# Designing a minibinder for a DUF5753 domain-containing protein

The target was a DUF5753 domain-containing protein from Streptosporangiaceae.

Target sequence: MDNHRAVPLAVNEATVENDDKALVIVQRLLRERGVRSQRHHTISLGLFPGSEVTWPDRPMRSRLDRYPPELTVIDSGGRQDATVTMGLHSGCYLVSLREDPDPHTVPRKHPEKVVELILAARSECGS

Starting binder sequence: GKVTVDIEIANDRMDDATREVIAEALRQAGEIVAKHPDEDIFVEIVVDVDDDGNAIATIRITFPN

Co-folded model of the target and the binder:
């Protein structure tokens, strides 16, 4: 409909590790500028006992999903200013700013530009 | 800090495939923590169990800066 975020697609571990390496760099640069941020890793485990009709053939069904890591940037009031993820196909940084419904794309080679986008957005919010 | 996660499932509901998925989830969580030994962590586990016995456990590991 509009600005809601899509549910992330599950990814393999190699993608998660590669994405996390890129996010670590941005987090370090943000820390050097005094900006709080958090990197999040999510594992979802579904355990489903299955239909009573199919017992005991399959008494439990299970699913394990690993979601792409996210970096969230937190303001002084604890609110989320920005979210940074990696593009599934492009490998670029995708930067979602609180006041901008469209994500910004930044080449992976330029994590400093992600930081500059975040800093500029924080200034516009009334500091 | 110490993180403890206790999940109890009746033995007649645990098959080998389910056990392997649980073990893999724990392995992945442990690998995440082990790869960043110099970082502080926060772990949140949310388990949602419905009336039919379906459970979704979400493990969220957070590295603050």
């Amino acid at each position: 409909m509009d600005n809601h975020r899509a549910v992330p697609l599950a990814v393999n571990e190699a993608t998660v590790e590669n994405d996390d390496k890129a996010l670590v760099i941005v987090q370090r640069l943000l820390r050097e500028r005094g900006v709080r941020s958090q990197r999040h890793h999510t594992i979802s485990l579904g355990l489903f006992p299955g239909s009573e009709v199919t017992w005991p053939d399959r008494p439990m069904r299970s699913r394990l999903d690993r979601y792409p890591p996210e970096l969230t940037v937190i303001d002084s009031g604890g609110r989320q200013d920005a979210t940074v993820t990696m593009g599934l196909h492009s490998g670029c940084y995708l930067v979602s700013l609180r006041e901008d419904p469209d994500p910004h794309t930044v080449p992976r080679k330029h994590p400093e530009k992600v930081v500059e986008l975040i800093l500029a957005a924080r200034s516009e919010c009334g500091s | 800090g110490k993180v403890t996660v206790d999940i109890e499932i009746a033995n007649d509901r645990m098959d080998d495939a389910t056990r392997e998925v649980i073990a893999e989830a724990l392995r992945q969580a442990g690998e995440i923590v082990a790869k960043h030994p110099d970082e502080d962590i926060f772990v949140e586990i949310v388990v949602d169990v419905d009336d039919d016995g379906n459970a979704i456990a979400t493990i969220r590991i957070t590295f603050p800066n």

All structures and binding effects described here were predicted by computation, not measured.

## 1. K2->R + D12->G

The first variant altered binder loop residues K2 and D12, neither of which had a lasting contact with the target. The pair was predicted to be tolerated, with no clear gain, and the starting design remained the current lead. R2 and G12 also stayed clear of the target, which probably explains why they mattered so little.

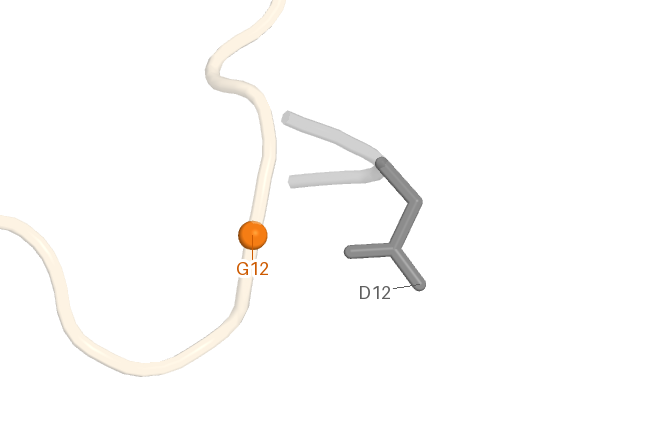
D12->G, with the old binder laid onto the new pose and no target residue near enough to draw; close-ups show old side chains in gray, new ones in orange and target residues in blue. Each close-up shows one of several predicted models, with close polar atoms joined by dashes; the text follows the consensus of the predictions, so the two can differ.

## 2. H36->T + I59->Y

Binder loop residue H36 hydrogen-bonded to target D20, while I59, in the binder's third strand, paired its backbone with target I43. The variant was far inferior by the score and was dropped.

T36 lost the hydrogen bond. Y59 kept the backbone pairing and lay against target I43 and L45, but the binder shifted, separating its V21 from target L45 and its I32 from target H41. The missing bond, crowding by the ring, or both could have been responsible.

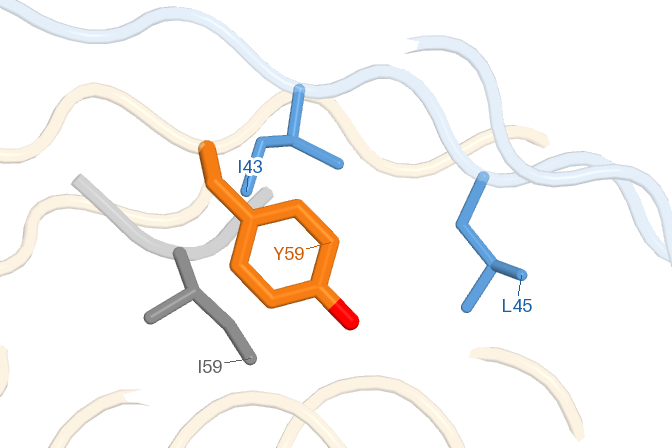
I59->Y beside target I43 and L45.

## 3. N65->V

The binder's last residue, N65, rested against target Q27, R31, R36 and S37 and hydrogen-bonded to the backbone of V35 and S37. Valine was predicted to be advantageous, and this variant became the current lead.

V65 retained only the contact with target R31 and the backbone pairing with S37. Elsewhere, binder I59 settled against target I43, while binder I32 left target H41 and binder R60 lost its hydrogen bond to target H40. Valine's preference for strand conformations may have helped, since the contacts alone did not explain the gain.

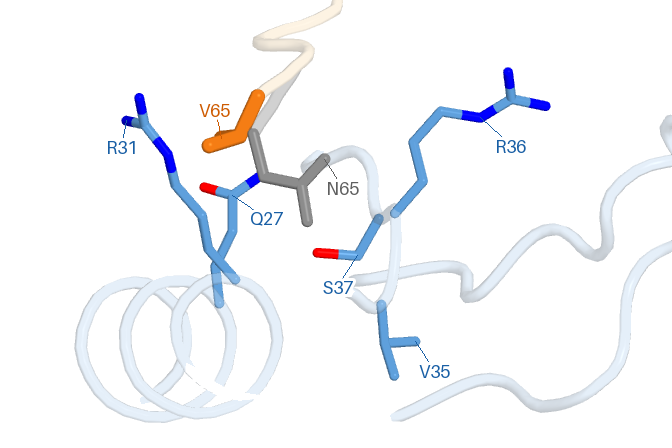
N65->V among target Q27, R31, V35, R36 and S37.

## 4. N54->F + A57->I

In the binder's third strand, N54 touched target F48 and A57 paired with the backbone of target L45. By the score, the variant was inferior to the current lead, which stood.

F54 reached target F48 and P49, and I57 added side-chain contact with L45. However, the binder moved, and its helix residues V21, E24 and Q28 left target L47, L45 and L64, respectively. E24 also approached the like-charged target E13. Extra bulk on the strand may have been accommodated at the helix's expense.

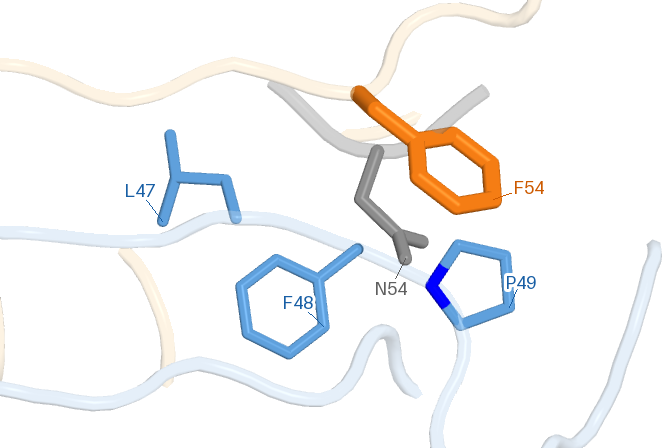
N54->F near target L47, F48 and P49.

## 5. F63->A

Binder strand residue F63 lay against target R39 and H41, and its backbone hydrogen-bonded to Q27 and R39. Alanine was predicted to be severely damaging and was not kept.

No reliable bound arrangement emerged. Alanine can make the same backbone bonds, so the likely loss was the aromatic ring, whose broad face suits the flat groups of arginine and histidine.

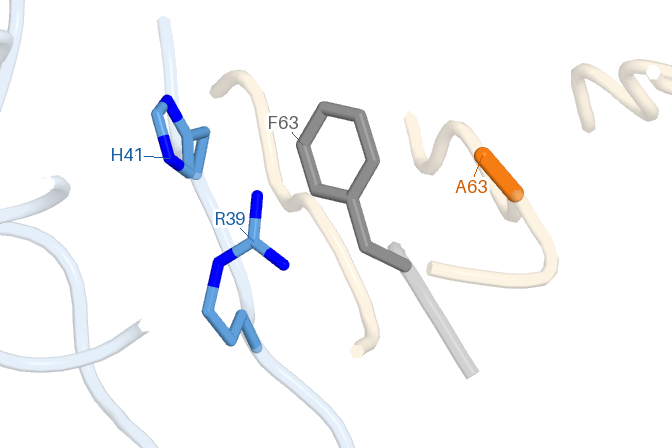
F63->A, laid onto the earlier design's pose, with target R39 and H41.

## 6. K35->N + P64->T

Binder helix residue K35 formed salt bridges with target E13 and E17, and strand residue P64 only grazed target Q27, S37 and Q38. This combination proved far inferior by the score and was discarded.

N35 made no lasting contact, whereas T64 touched and hydrogen-bonded to target Q38. Binder V21, E24 and Q28 lost the same partners as in variant 4. The new hydrogen bond apparently could not offset the disruption, although the effects of the mutations were not separated.

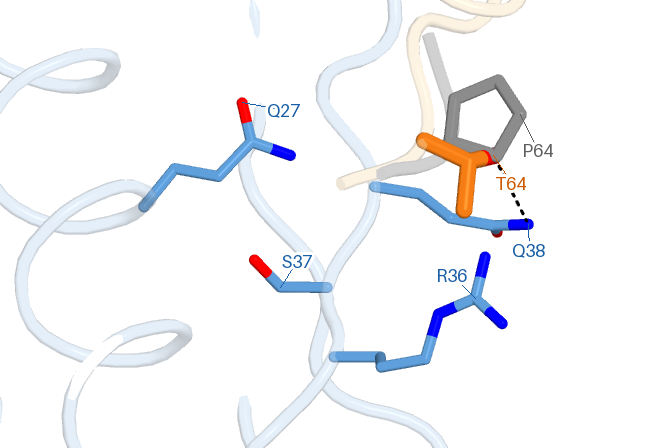
P64->T with target Q27, R36, S37 and Q38.

## 7. A17->S + K35->M

In the binder helix, A17 brushed target L47, and K35 bridged to target E13 and E17. The score was essentially unchanged, so the current lead stayed.

S17 still skimmed target L47, M35 gave up the salt bridges, and binder V21 lost contact with target L45. Unless serine compensated, the bridges contributed little, as is common for charge pairs exposed to water. Their loss alone was therefore an unlikely explanation for variant 6.

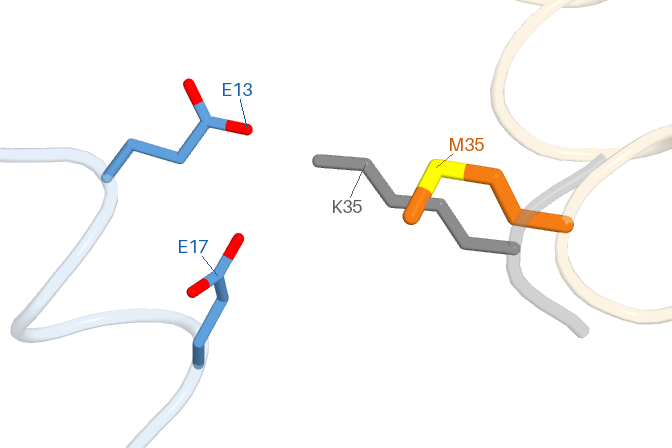
K35->M with target E13 and E17.

## 8. E24->K + K35->R

Binder helix residue E24 leaned on target L45, while K35 paired with target E13 and E17. The mutations were predicted to be strongly damaging together, and neither was retained.

K24 touched target L64 instead, and R35 bridged only to E17. The binder shifted, parting its V21, Q28 and I32 from target L47, L64 and I43, respectively. The charge reversal, the larger arginine, or both may have unseated the helix.

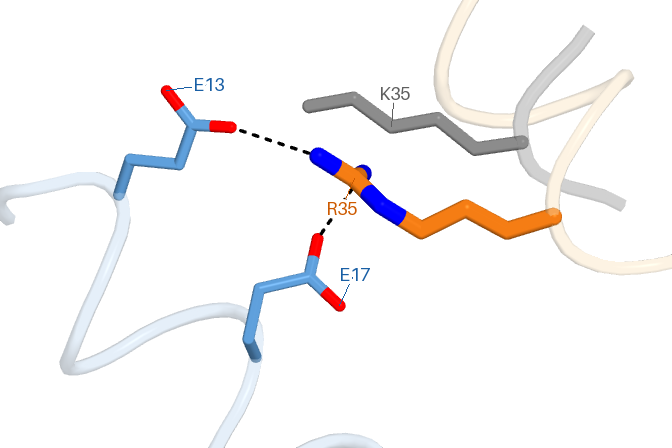
K35->R with target E13 and E17.

## 9. T62->W

Binder strand residue T62 sat against target Q38 and H40 and hydrogen-bonded to the histidine. Tryptophan made the design far inferior by the score, and threonine was kept.

W62 touched the same target residues but lacked the hydrogen bond. This polar patch seemed to prefer a small hydroxyl-bearing side chain to a large ring.

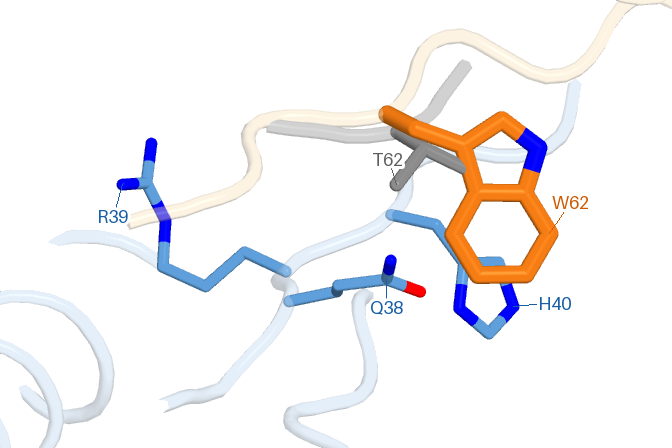
T62->W beside target Q38, R39 and H40.

## 10. E24->D + A57->G

Both binder residues engaged target L45, E24 by packing from the helix and A57 by backbone pairing from the strand. Shortening them together was predicted to be severely damaging, and the variant was dropped.

The binder could no longer be placed reliably on the target. Aspartate has less reach and favors helices less than glutamate, while glycine loosens strands, so either mutation could have undermined this region.

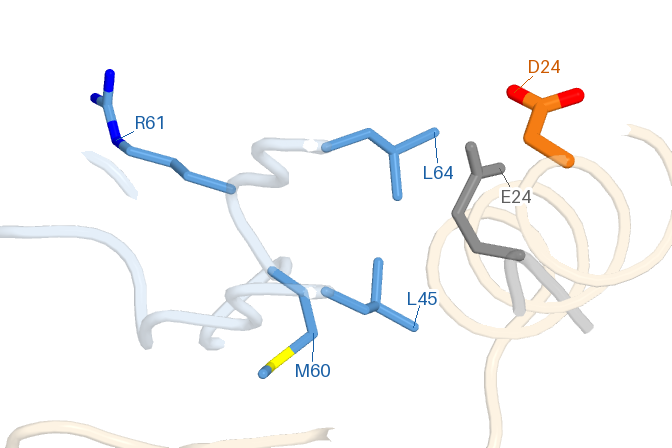
E24->D with target L45, M60, R61 and L64.

## 11. N54->M + A55->W

On the binder strand, N54 contacted target F48, and A55 paired with the backbone of target L47. The result was far inferior by the score and did not replace the current lead.

M54 stayed on target F48, and W55 kept the pairing while adding contacts with L47 and P49. Binder V21, E24 and Q28 again lost their former partners, and E24 neared target E13. Tryptophan may have competed with the helix for target L47, though it was not tested alone.

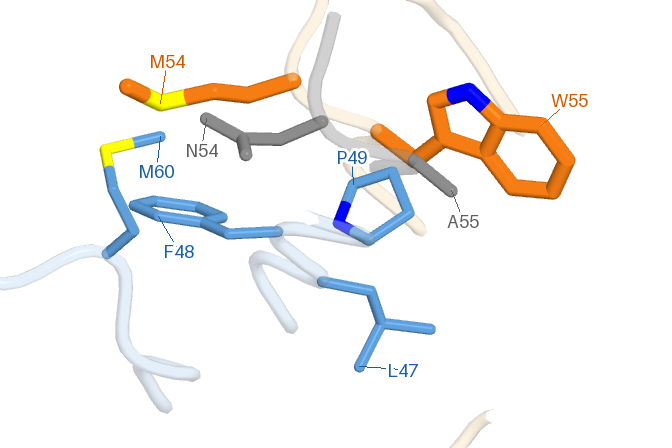
N54->M + A55->W near target L47, F48, P49 and M60.

## 12. G53->D + I56->T

Binder strand residue G53 had no lasting target contact, and I56 lightly touched target S44, L45 and G46. The variant was superior by the score, and both mutations joined V65 in the current lead.

D53 reached target P49, T56 skimmed L45 and G46, and binder A57 now rested against target L45. A closer fit at this end of the strand was a plausible reason, but neither mutation could be credited individually.

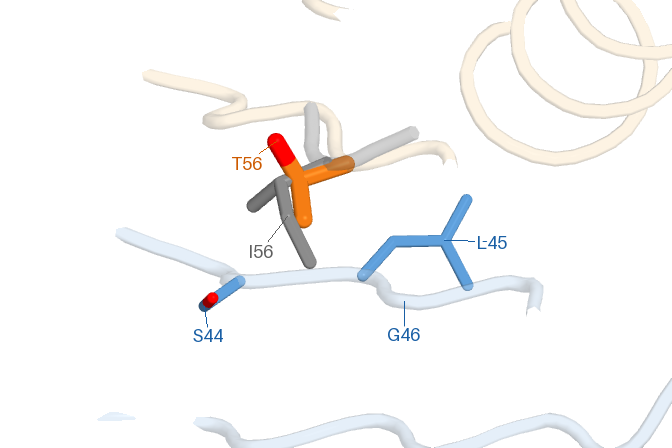
I56->T alongside target S44, L45 and G46.

## 13. V21->W + A55->Y

Binder helix residue V21 nestled against target L45 and L47, and strand residue A55 paired with the backbone of L47. The double mutation was predicted to be highly damaging and was discarded.

The binder adopted a different placement, in which neither W21 nor Y55 held on to the target. There was probably too little room for both rings where helix and strand converged on the target leucines.

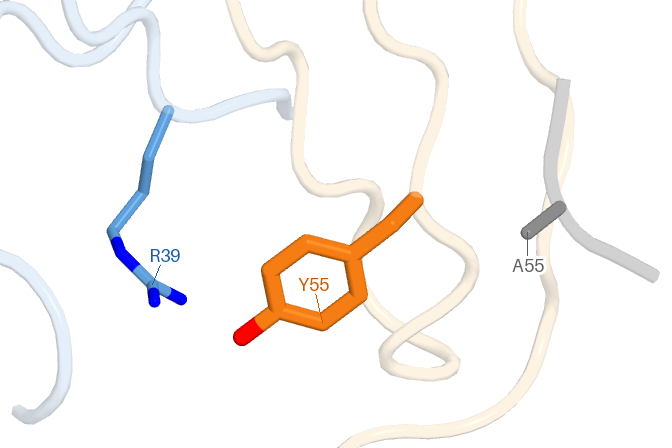
A55->Y, with the old binder laid onto the new pose and target R39 drawn.

## 14. E31->K

In the current lead, binder helix residue E31 had no persistent target partner. Reversing its charge was predicted to be tolerated but brought no clear benefit, so glutamate stayed. K31 found no partner either, suggesting that charge at this position mattered little.

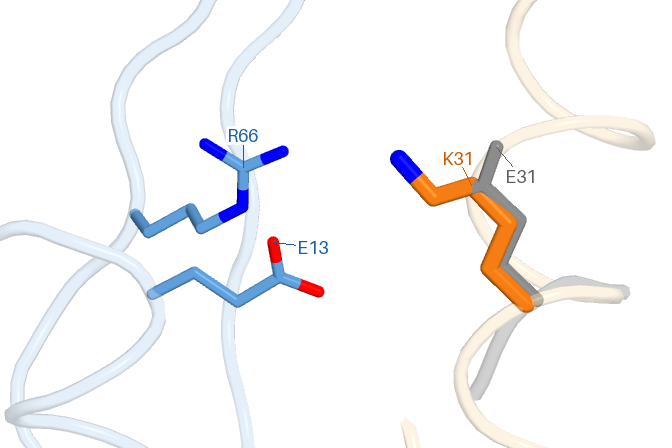
E31->K with target E13 and R66.

## 15. V21->Y

Binder V21, the helix residue touching target L45 and L47, was now mutated alone. By the score, tyrosine was far inferior, and valine remained.

Y21 touched only target L47, and the binder shifted. Because contact with L45 had been lost harmlessly in variant 7, displacement by the bulky ring was the likelier cause.

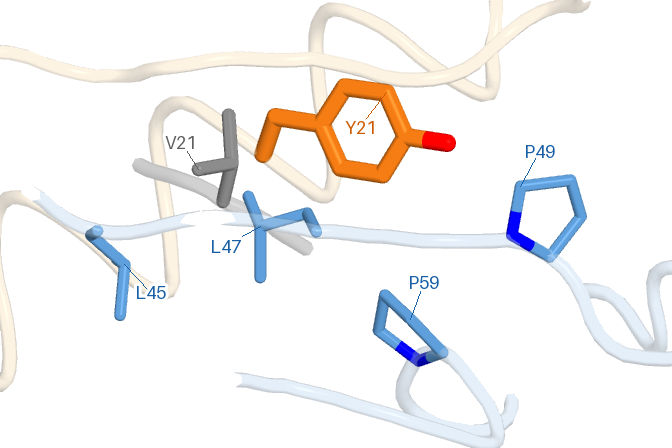
V21->Y near target L45, L47, P49 and P59.

## 16. T56->Y + V65->N

On the binder strand, T56 made only glancing contact with target L45 and G46, and V65 touched target R31. The pair was predicted to be advantageous and entered the current lead.

Y56 lay against target F48. The restored N65 touched target Q27 and R31, hydrogen-bonded to R31 and paired with the backbone of S37. Aromatic packing was an appealing explanation, given that valine had outperformed asparagine in variant 3. However, N65 now made different contacts, so either mutation may have contributed.

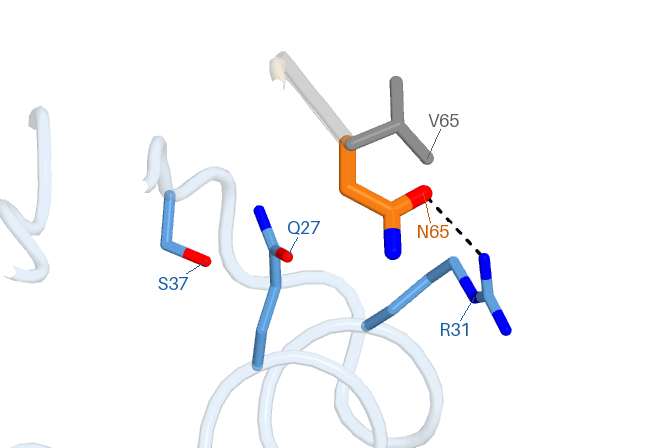
V65->N with target Q27, R31 and S37.

## 17. D53->L + F63->P

Binder strand residue D53 now only brushed target L47, P49 and M60. Binder F63 still lay against target R39 and H41, with backbone bonds to Q27 and R39. The variant was far inferior by the score and was rejected.

No dependable complex was predicted. Proline lacks both the aromatic ring and the backbone NH used in strand pairing. The result echoed variant 5, although L53 may also have played a part.

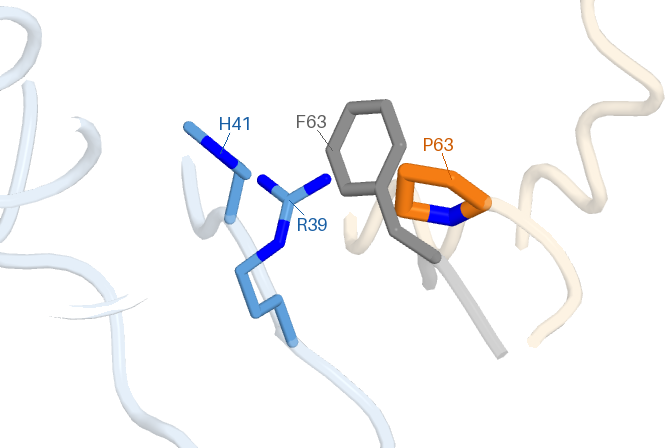
F63->P with target R39 and H41.

## The best design and what the target favors

Variant 16 was the best overall and was far superior to the start by the score, with a confidently predicted interface. Its net mutations were G53->D + I56->Y, since position 65 had returned to asparagine.

Final binder sequence: GKVTVDIEIANDRMDDATREVIAEALRQAGEIVAKHPDEDIFVEIVVDVDDDDNAYATIRITFPN

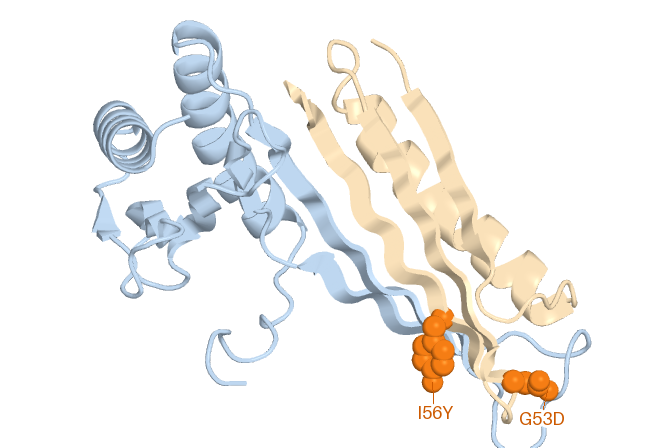
The final complex, with the target in pale blue, the binder in pale orange and side chains that differ from the start as orange spheres.

The predictions favored a binder strand that paired with a target strand, joining binder A55, A57, I59, I61, F63 and N65 to the backbones of target L47, L45, I43, H41, R39 and S37. The clearest side-chain preferences on the binder were an aromatic F63 against target R39 and H41, a small hydrogen-bonding T62 beside target H40, and a compact hydrophobic V21 against target L45 and L47. Binder Y56 against target F48 and an aspartate at binder position 53 each accompanied a gain, while position 65 accepted valine or asparagine. Charge at binder positions 31 and 35 appeared less important.

The predictions disfavored removing the ring at binder position 63 or placing large rings at 21 or 62. They also went against paired mutations that enlarged binder residues 55, 57 or 59, or replaced E24 or P64. On this target, new local contacts were generally a poor trade when they came with a displaced binder helix.